Nanobody designs against a WYL domain-containing protein from Capnocytophaga

Target sequence: MKIFRQRWYVVGLCSELKDIRIFDLDRILELQHTTEKFKFPTDFNLELFFSSSFGVFTDKQIERVVLKTNEEKTKYLQSLPLHRSQKEIKTEDNHTFFEYFLRPTYDFRQEILSHGAEIEVISPNWFREEIKKIVAEMHKFYS

Starting nanobody: EVQLVESGGGVVQPGGSLRLSCVASRILSEYDSMAWYRQTPGNQRDWLATIQDNGEIFYADSVKGRFTVSRDNAKNTVYLQMNSLRPEDTALYYCRDDPNDYWGQGTLVTVSS

The site centres on the target's strand residues Glu63, Arg64, Lys87, Ile89, Glu99 and Phe101, bordered by loop residues including Gln61, Ile62, Ser85 and Arg103. The binder meets this mix of charged and hydrophobic side chains with its framework, CDR2 and CDR3. Numbering is sequential along each chain, not by an antibody scheme. All structures and binding changes come from a computational model, not from measurement. Each design is made from the parent sequence, the best so far, and compared with it.

The first design combines Ser33Asp and Asp98Tyr, and the predicted effect on binding is strongly detrimental. In the parent, CDR1 Ser33 grazes target Lys87 and Glu99, while CDR3 Asp98 forms a salt bridge with target Arg64. The variant cannot be placed reliably, so its contacts offer no explanation.

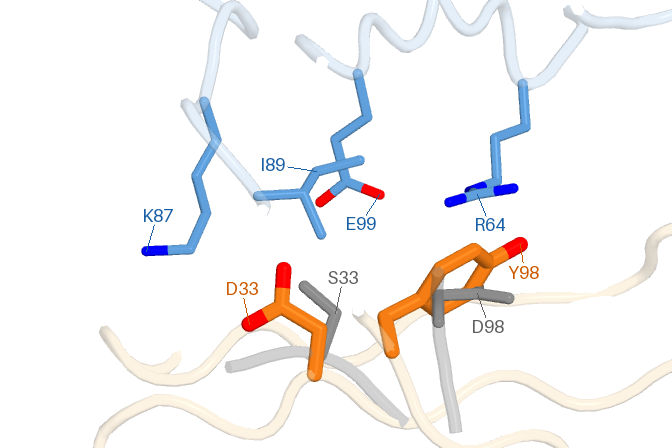
Ser33Asp and Asp98Tyr laid onto the parent's pose, with old side chains gray, new ones orange, and target Arg64, Lys87, Ile89 and Glu99 blue. Dashes in these pictures mark polar contacts in a single prediction; some don't hold up in repeat predictions, and the text doesn't count them.

With Asp98Tyr and Asn100Pro, the binder is predicted to bind more tightly. Asp98 pairs with target Arg64 but also sits near the like-charged target Glu99. Tyr98 packs against target Arg64, Ile89 and Glu99 and hydrogen-bonds to Glu99, plausibly turning a repulsion into an attraction. Binder position 100 makes no lasting contact either way, though proline may stiffen CDR3, so the credit cannot be assigned. Elsewhere, binder Gln52 gains a hydrogen bond to the target's Ser85 backbone, and binder Tyr37 loses one to Arg64. Both swaps enter the parent sequence.

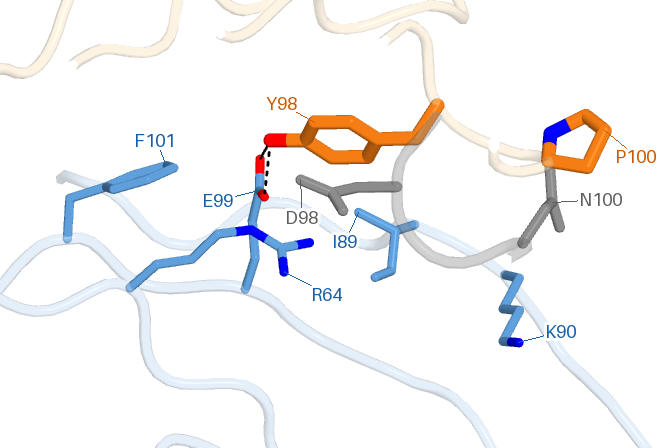
Asp98Tyr and Asn100Pro with target Arg64, Ile89, Glu99 and Phe101.

For Pro99Arg in CDR3, the model gives severely impaired binding. The proline rests against target Ile89, whereas arginine hydrogen-bonds to the backbone of target Glu88. Binder Tyr98 also leaves target Glu99 and bonds to Arg64 instead, suggesting that the proline helps to aim its neighbour.

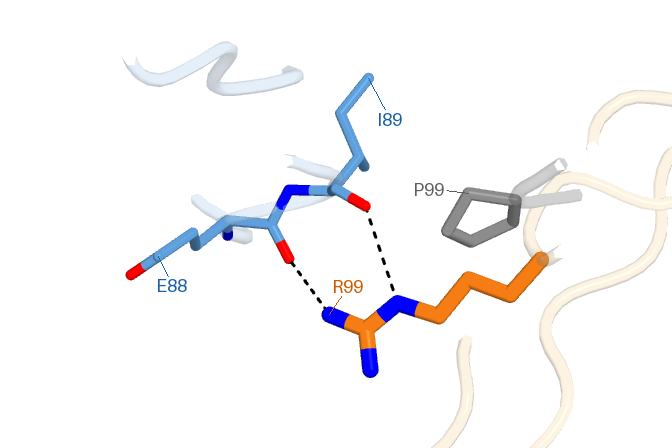
Pro99Arg with target Glu88 and Ile89.

Next is Asp53Leu in CDR2, and the predicted outcome is a loss of affinity. The aspartate lies against target Lys87 in a salt bridge. Leucine has no charge to offer and finds no stable contact, and binder Gln52 loses its bond to the target's Ser85 backbone.

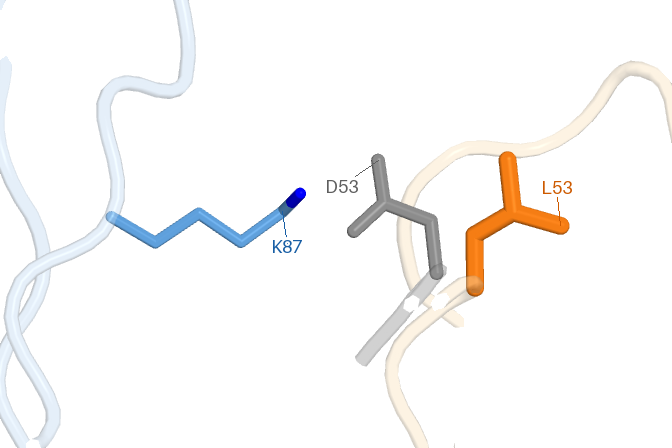
Asp53Leu with target Lys87.

The modelled effect of Phe58Arg with Arg96Thr is highly unfavorable. In the parent, CDR2 Phe58 packs against target Ser85 and Phe101, and CDR3 Arg96 sits near the like-charged target Arg64. No dependable complex emerges for the variant. Any relief of repulsion may be outweighed by lost aromatic packing, but the two swaps are not separated.

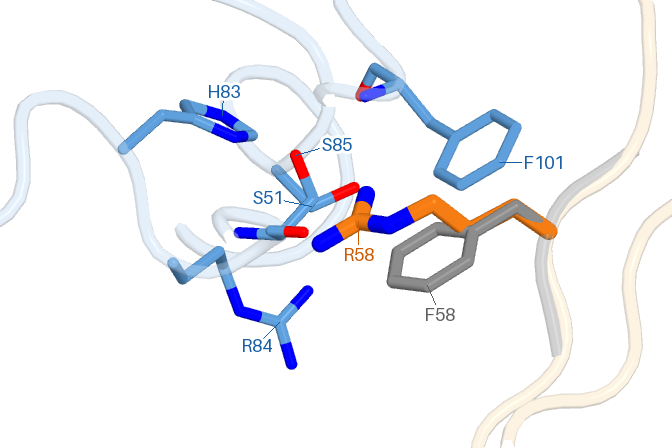
Phe58Arg laid onto the parent's pose, with target His83, Arg84, Ser85 and Phe101.

With Gln52Val and Tyr98Trp, the binder is expected to bind far less tightly. CDR2 Gln52 lies against target Lys87 and Phe101 and hydrogen-bonds to Glu99 and the Ser85 backbone, while binder Tyr98 also bonds to Glu99. Valine's side chain cannot make such bonds, and tryptophan is bulkier than tyrosine and lacks its hydroxyl. Either could matter, but the variant's placement is too uncertain to tell.

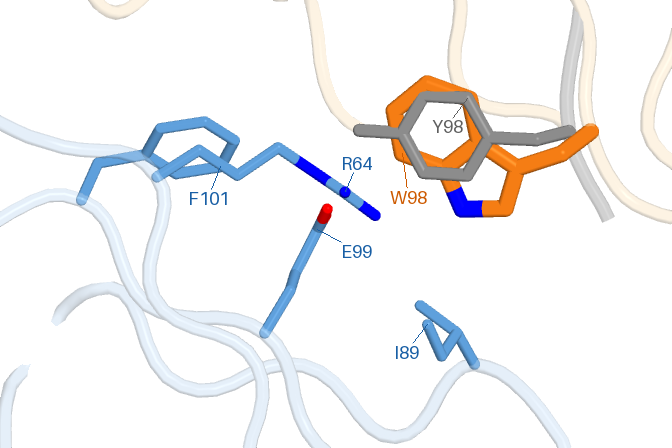
Tyr98Trp laid onto the parent's pose, with target Arg64, Ile89, Glu99 and Phe101.

For Ser33Arg with Pro99Gln, the model reports greatly impaired binding. Where serine only brushes the target, Arg33 makes a salt bridge with target Glu99, but it also approaches the positive target Arg64. Gln99 gives up the proline's contact with target Ile89. Binder Tyr98 gains a hydrogen bond to Arg64, while binder Gln52 loses its hold on target Ser85 and Lys87. The new salt bridge apparently cannot pay for these disturbances.

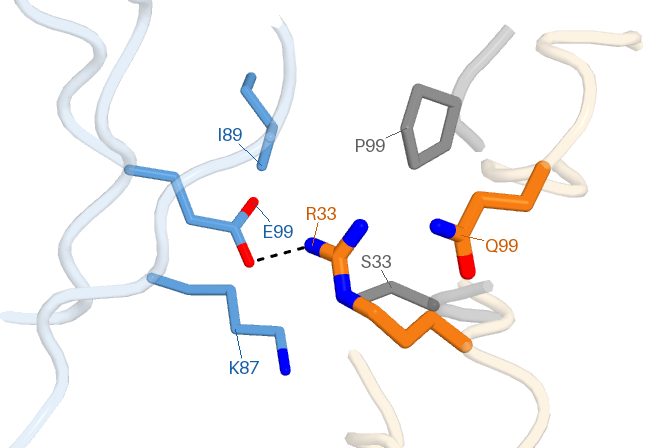
Ser33Arg and Pro99Gln with target Lys87, Ile89 and Glu99.

Asn54Asp is paired with Pro99Lys, and the prediction is a large loss of affinity. CDR2 position 54, previously without a steady partner, gains packing and a salt bridge with target Lys87. Lys99 hardly reaches target Ile89, however, and binder Tyr98 trades target Glu99 for a bond to Arg64. The resemblance to Pro99Arg makes the missing proline the likelier cause.

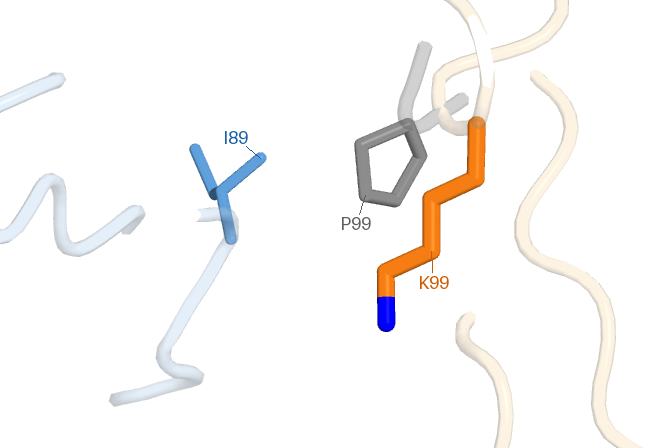
Pro99Lys with target Ile89.

The computed effect of Ser33His with Thr50Leu is strongly detrimental. In the parent, CDR2 Thr50 sits against target Phe101, and Ser33 lightly touches target Lys87 and Glu99. Both replacements are larger and might crowd the interface, though without a trustworthy pose this remains a guess.

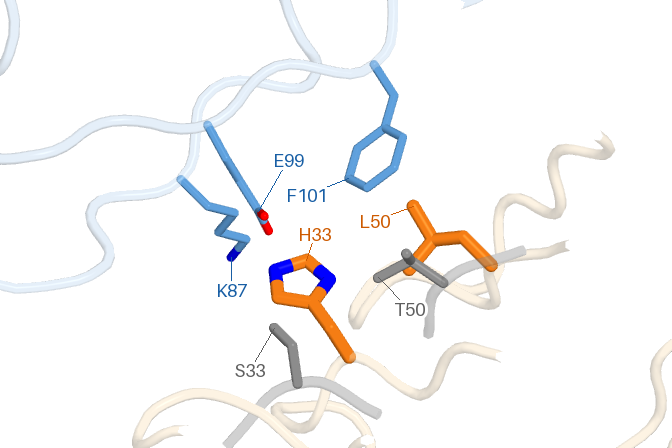
Ser33His and Thr50Leu with target Lys87, Glu99 and Phe101.

With Pro99Asn alone, the binder is predicted to bind much less tightly. Asparagine offers neither the nonpolar ring that meets target Ile89 nor proline's restraint on the backbone. The model settles on no clear binding arrangement, so it does not show which loss matters more.

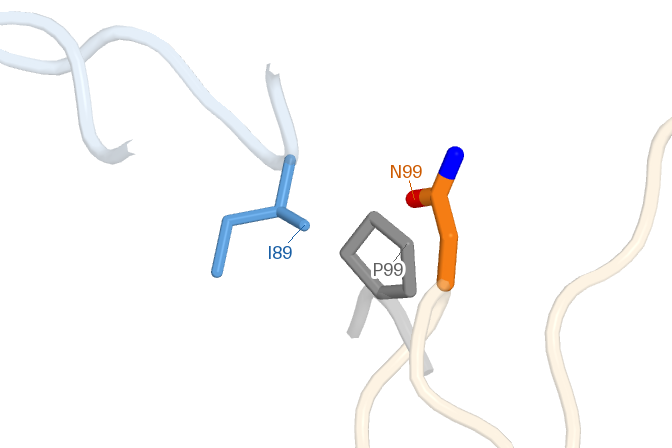
Pro99Asn laid onto the parent's pose, with target Ile89.

For Phe58Ile, the model returns severely impaired binding. The parent's ring lies against target Ser85 and Phe101, and the variant has no reliable placement. Since isoleucine is also hydrophobic, this single swap suggests that the position needs the reach or flat face of an aromatic ring.

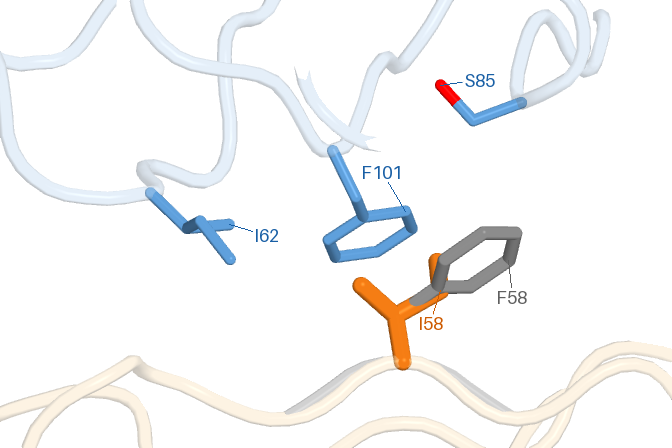
Phe58Ile laid onto the parent's pose, with target Ile62, Ser85 and Phe101.

The next design carries Tyr31His and Tyr98Lys, and its predicted outcome is a steep loss of affinity. CDR1 position 31 has no steady target contact before or after. Lys98 forms a salt bridge with target Glu99 but lacks the tyrosine's packing against Arg64, Ile89 and Glu99. A charge pair seems a poor substitute for that broad contact, although an indirect effect of His31 is possible.

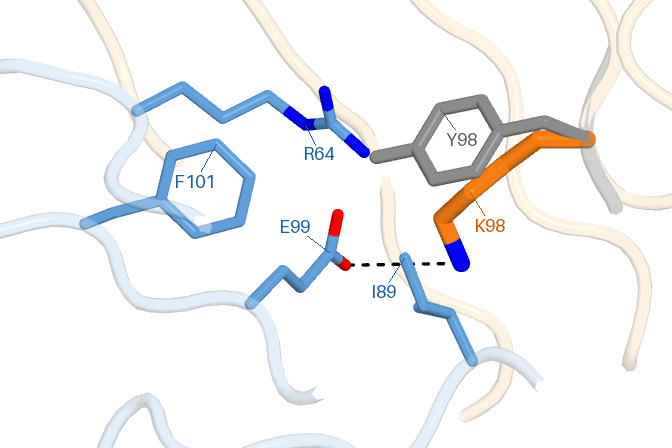
Tyr98Lys with target Arg64, Ile89, Glu99 and Phe101.

The effect of Phe58Val with Tyr98Glu on modelled binding is very unfavorable. The design removes two aromatic rings from the interface and restores a negative charge at a position close to target Glu99. These are plausible liabilities, but the complex is too uncertain for new contacts to be read.

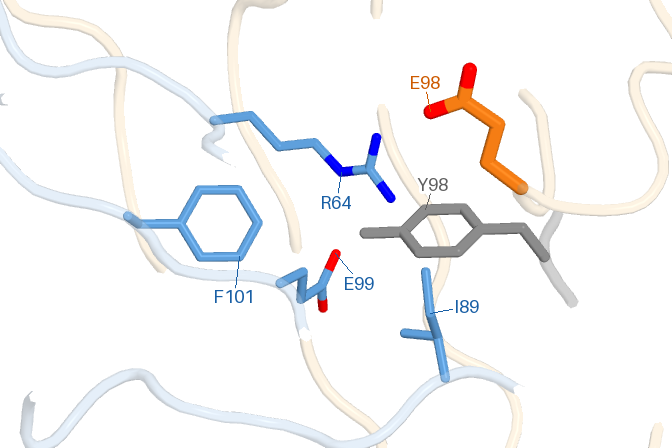
Tyr98Glu laid onto the parent's pose, with target Arg64, Ile89, Glu99 and Phe101.

With Phe58Ile and Pro99Val, the binder is expected to hold the target far less tightly. Branched side chains replace the rings that meet target Phe101 and Ile89, and no convincing pose results. Phe58Ile is already very costly alone, so this design says little about valine at binder position 99.

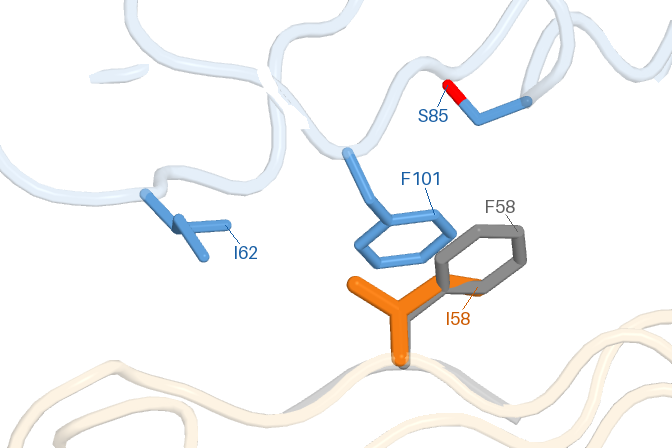
Phe58Ile laid onto the parent's pose, with target Ile62, Ser85 and Phe101.

For Gln52Arg, the model gives improved binding. Arginine keeps the glutamine's hydrogen bond to the target's Ser85 backbone and its packing against Lys87 and Phe101, while the hydrogen bond to target Glu99 becomes a salt bridge. Binder Ser33 also gains a hydrogen bond to Lys87. These gains seem to outweigh placing a positive charge near that lysine. Arg52 joins the parent sequence.

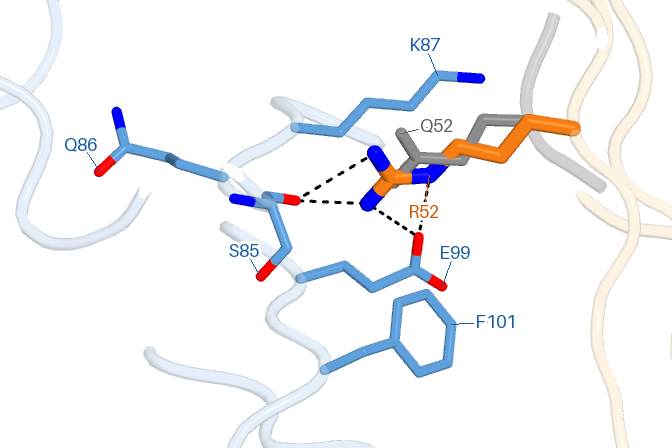
Gln52Arg with target Ser85, Gln86, Lys87, Glu99 and Phe101.

Pro99Gly follows, with a predicted loss of affinity. In this parent the proline only skims target Ile89, and glycine makes no lasting contact. Binder Tyr98 again abandons target Glu99 and bonds to Arg64. With so little direct contact at stake, the cost probably comes from a looser or reshaped CDR3.

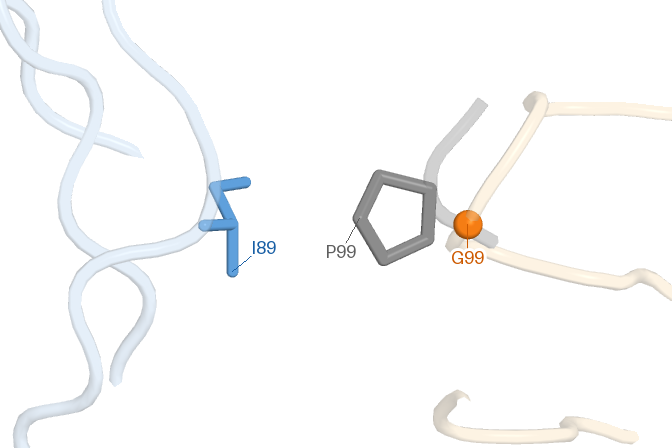
Pro99Gly with target Ile89.

The computed effect of Arg52Lys on binding is strongly detrimental. Lysine retains the bond to the target's Ser85 backbone and the packing against Lys87 and Phe101, but loses the salt bridge to Glu99. Binder Tyr98 regains packing against target Ile89, which does not compensate. Arginine's broad guanidinium group can apparently serve both polar partners at once, whereas lysine's single amino group reaches only one.

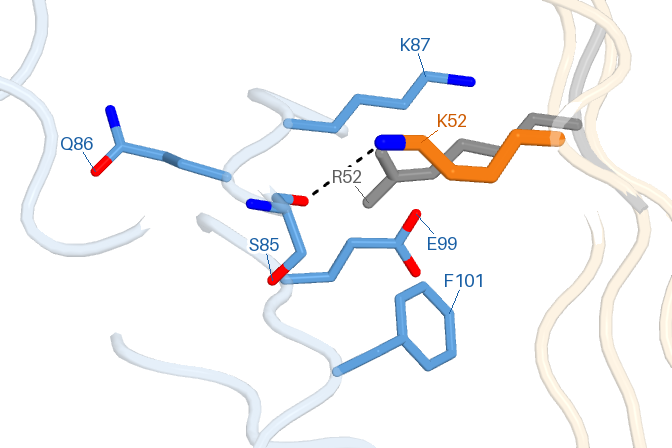
Arg52Lys with target Ser85, Gln86, Lys87, Glu99 and Phe101.

The best design overall carries Gln52Arg, Asp98Tyr and Asn100Pro. It is predicted to bind far better than the starting nanobody, and its interface is modelled with confidence.

Final sequence: EVQLVESGGGVVQPGGSLRLSCVASRILSEYDSMAWYRQTPGNQRDWLATIRDNGEIFYADSVKGRFTVSRDNAKNTVYLQMNSLRPEDTALYYCRDYPPDYWGQGTLVTVSS

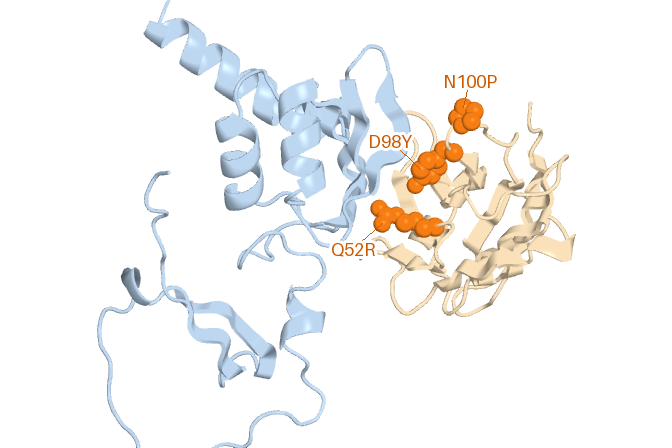
The whole final complex, with the target pale blue, the binder pale orange and the side chains that differ from the start as orange spheres.

Against this target, the predictions favor a binder that engages target Glu99 with side chains that also pack against its surroundings. Arginine does this best among the residues tried at binder position 52, linking Glu99 to the target's Ser85 backbone while lying on Lys87 and Phe101. Tyrosine does so at binder position 98, with a hydrogen bond to Glu99 and packing against target Arg64, although its gain is seen only alongside Pro100.

Around these, the predictions favor an aromatic Phe58 against target Phe101, an acidic Asp53 for target Lys87, and Pro99 near target Ile89, probably for loop shape as much as for contact. Small residues at binder positions 33 and 50 look preferable, on the evidence of paired swaps only. The framework contributes too, though no swap tests it: Trp47 covers target Ile62, Glu63, Arg64 and Phe101, and Asp61 bonds to target Arg103 and the Ile62 backbone.

The predictions argue against replacing binder Pro99, trading the interface's aromatic rings for branched or charged side chains, and treating lysine as equivalent to arginine. They favor a new salt bridge only where the existing packing and polar partners are largely preserved.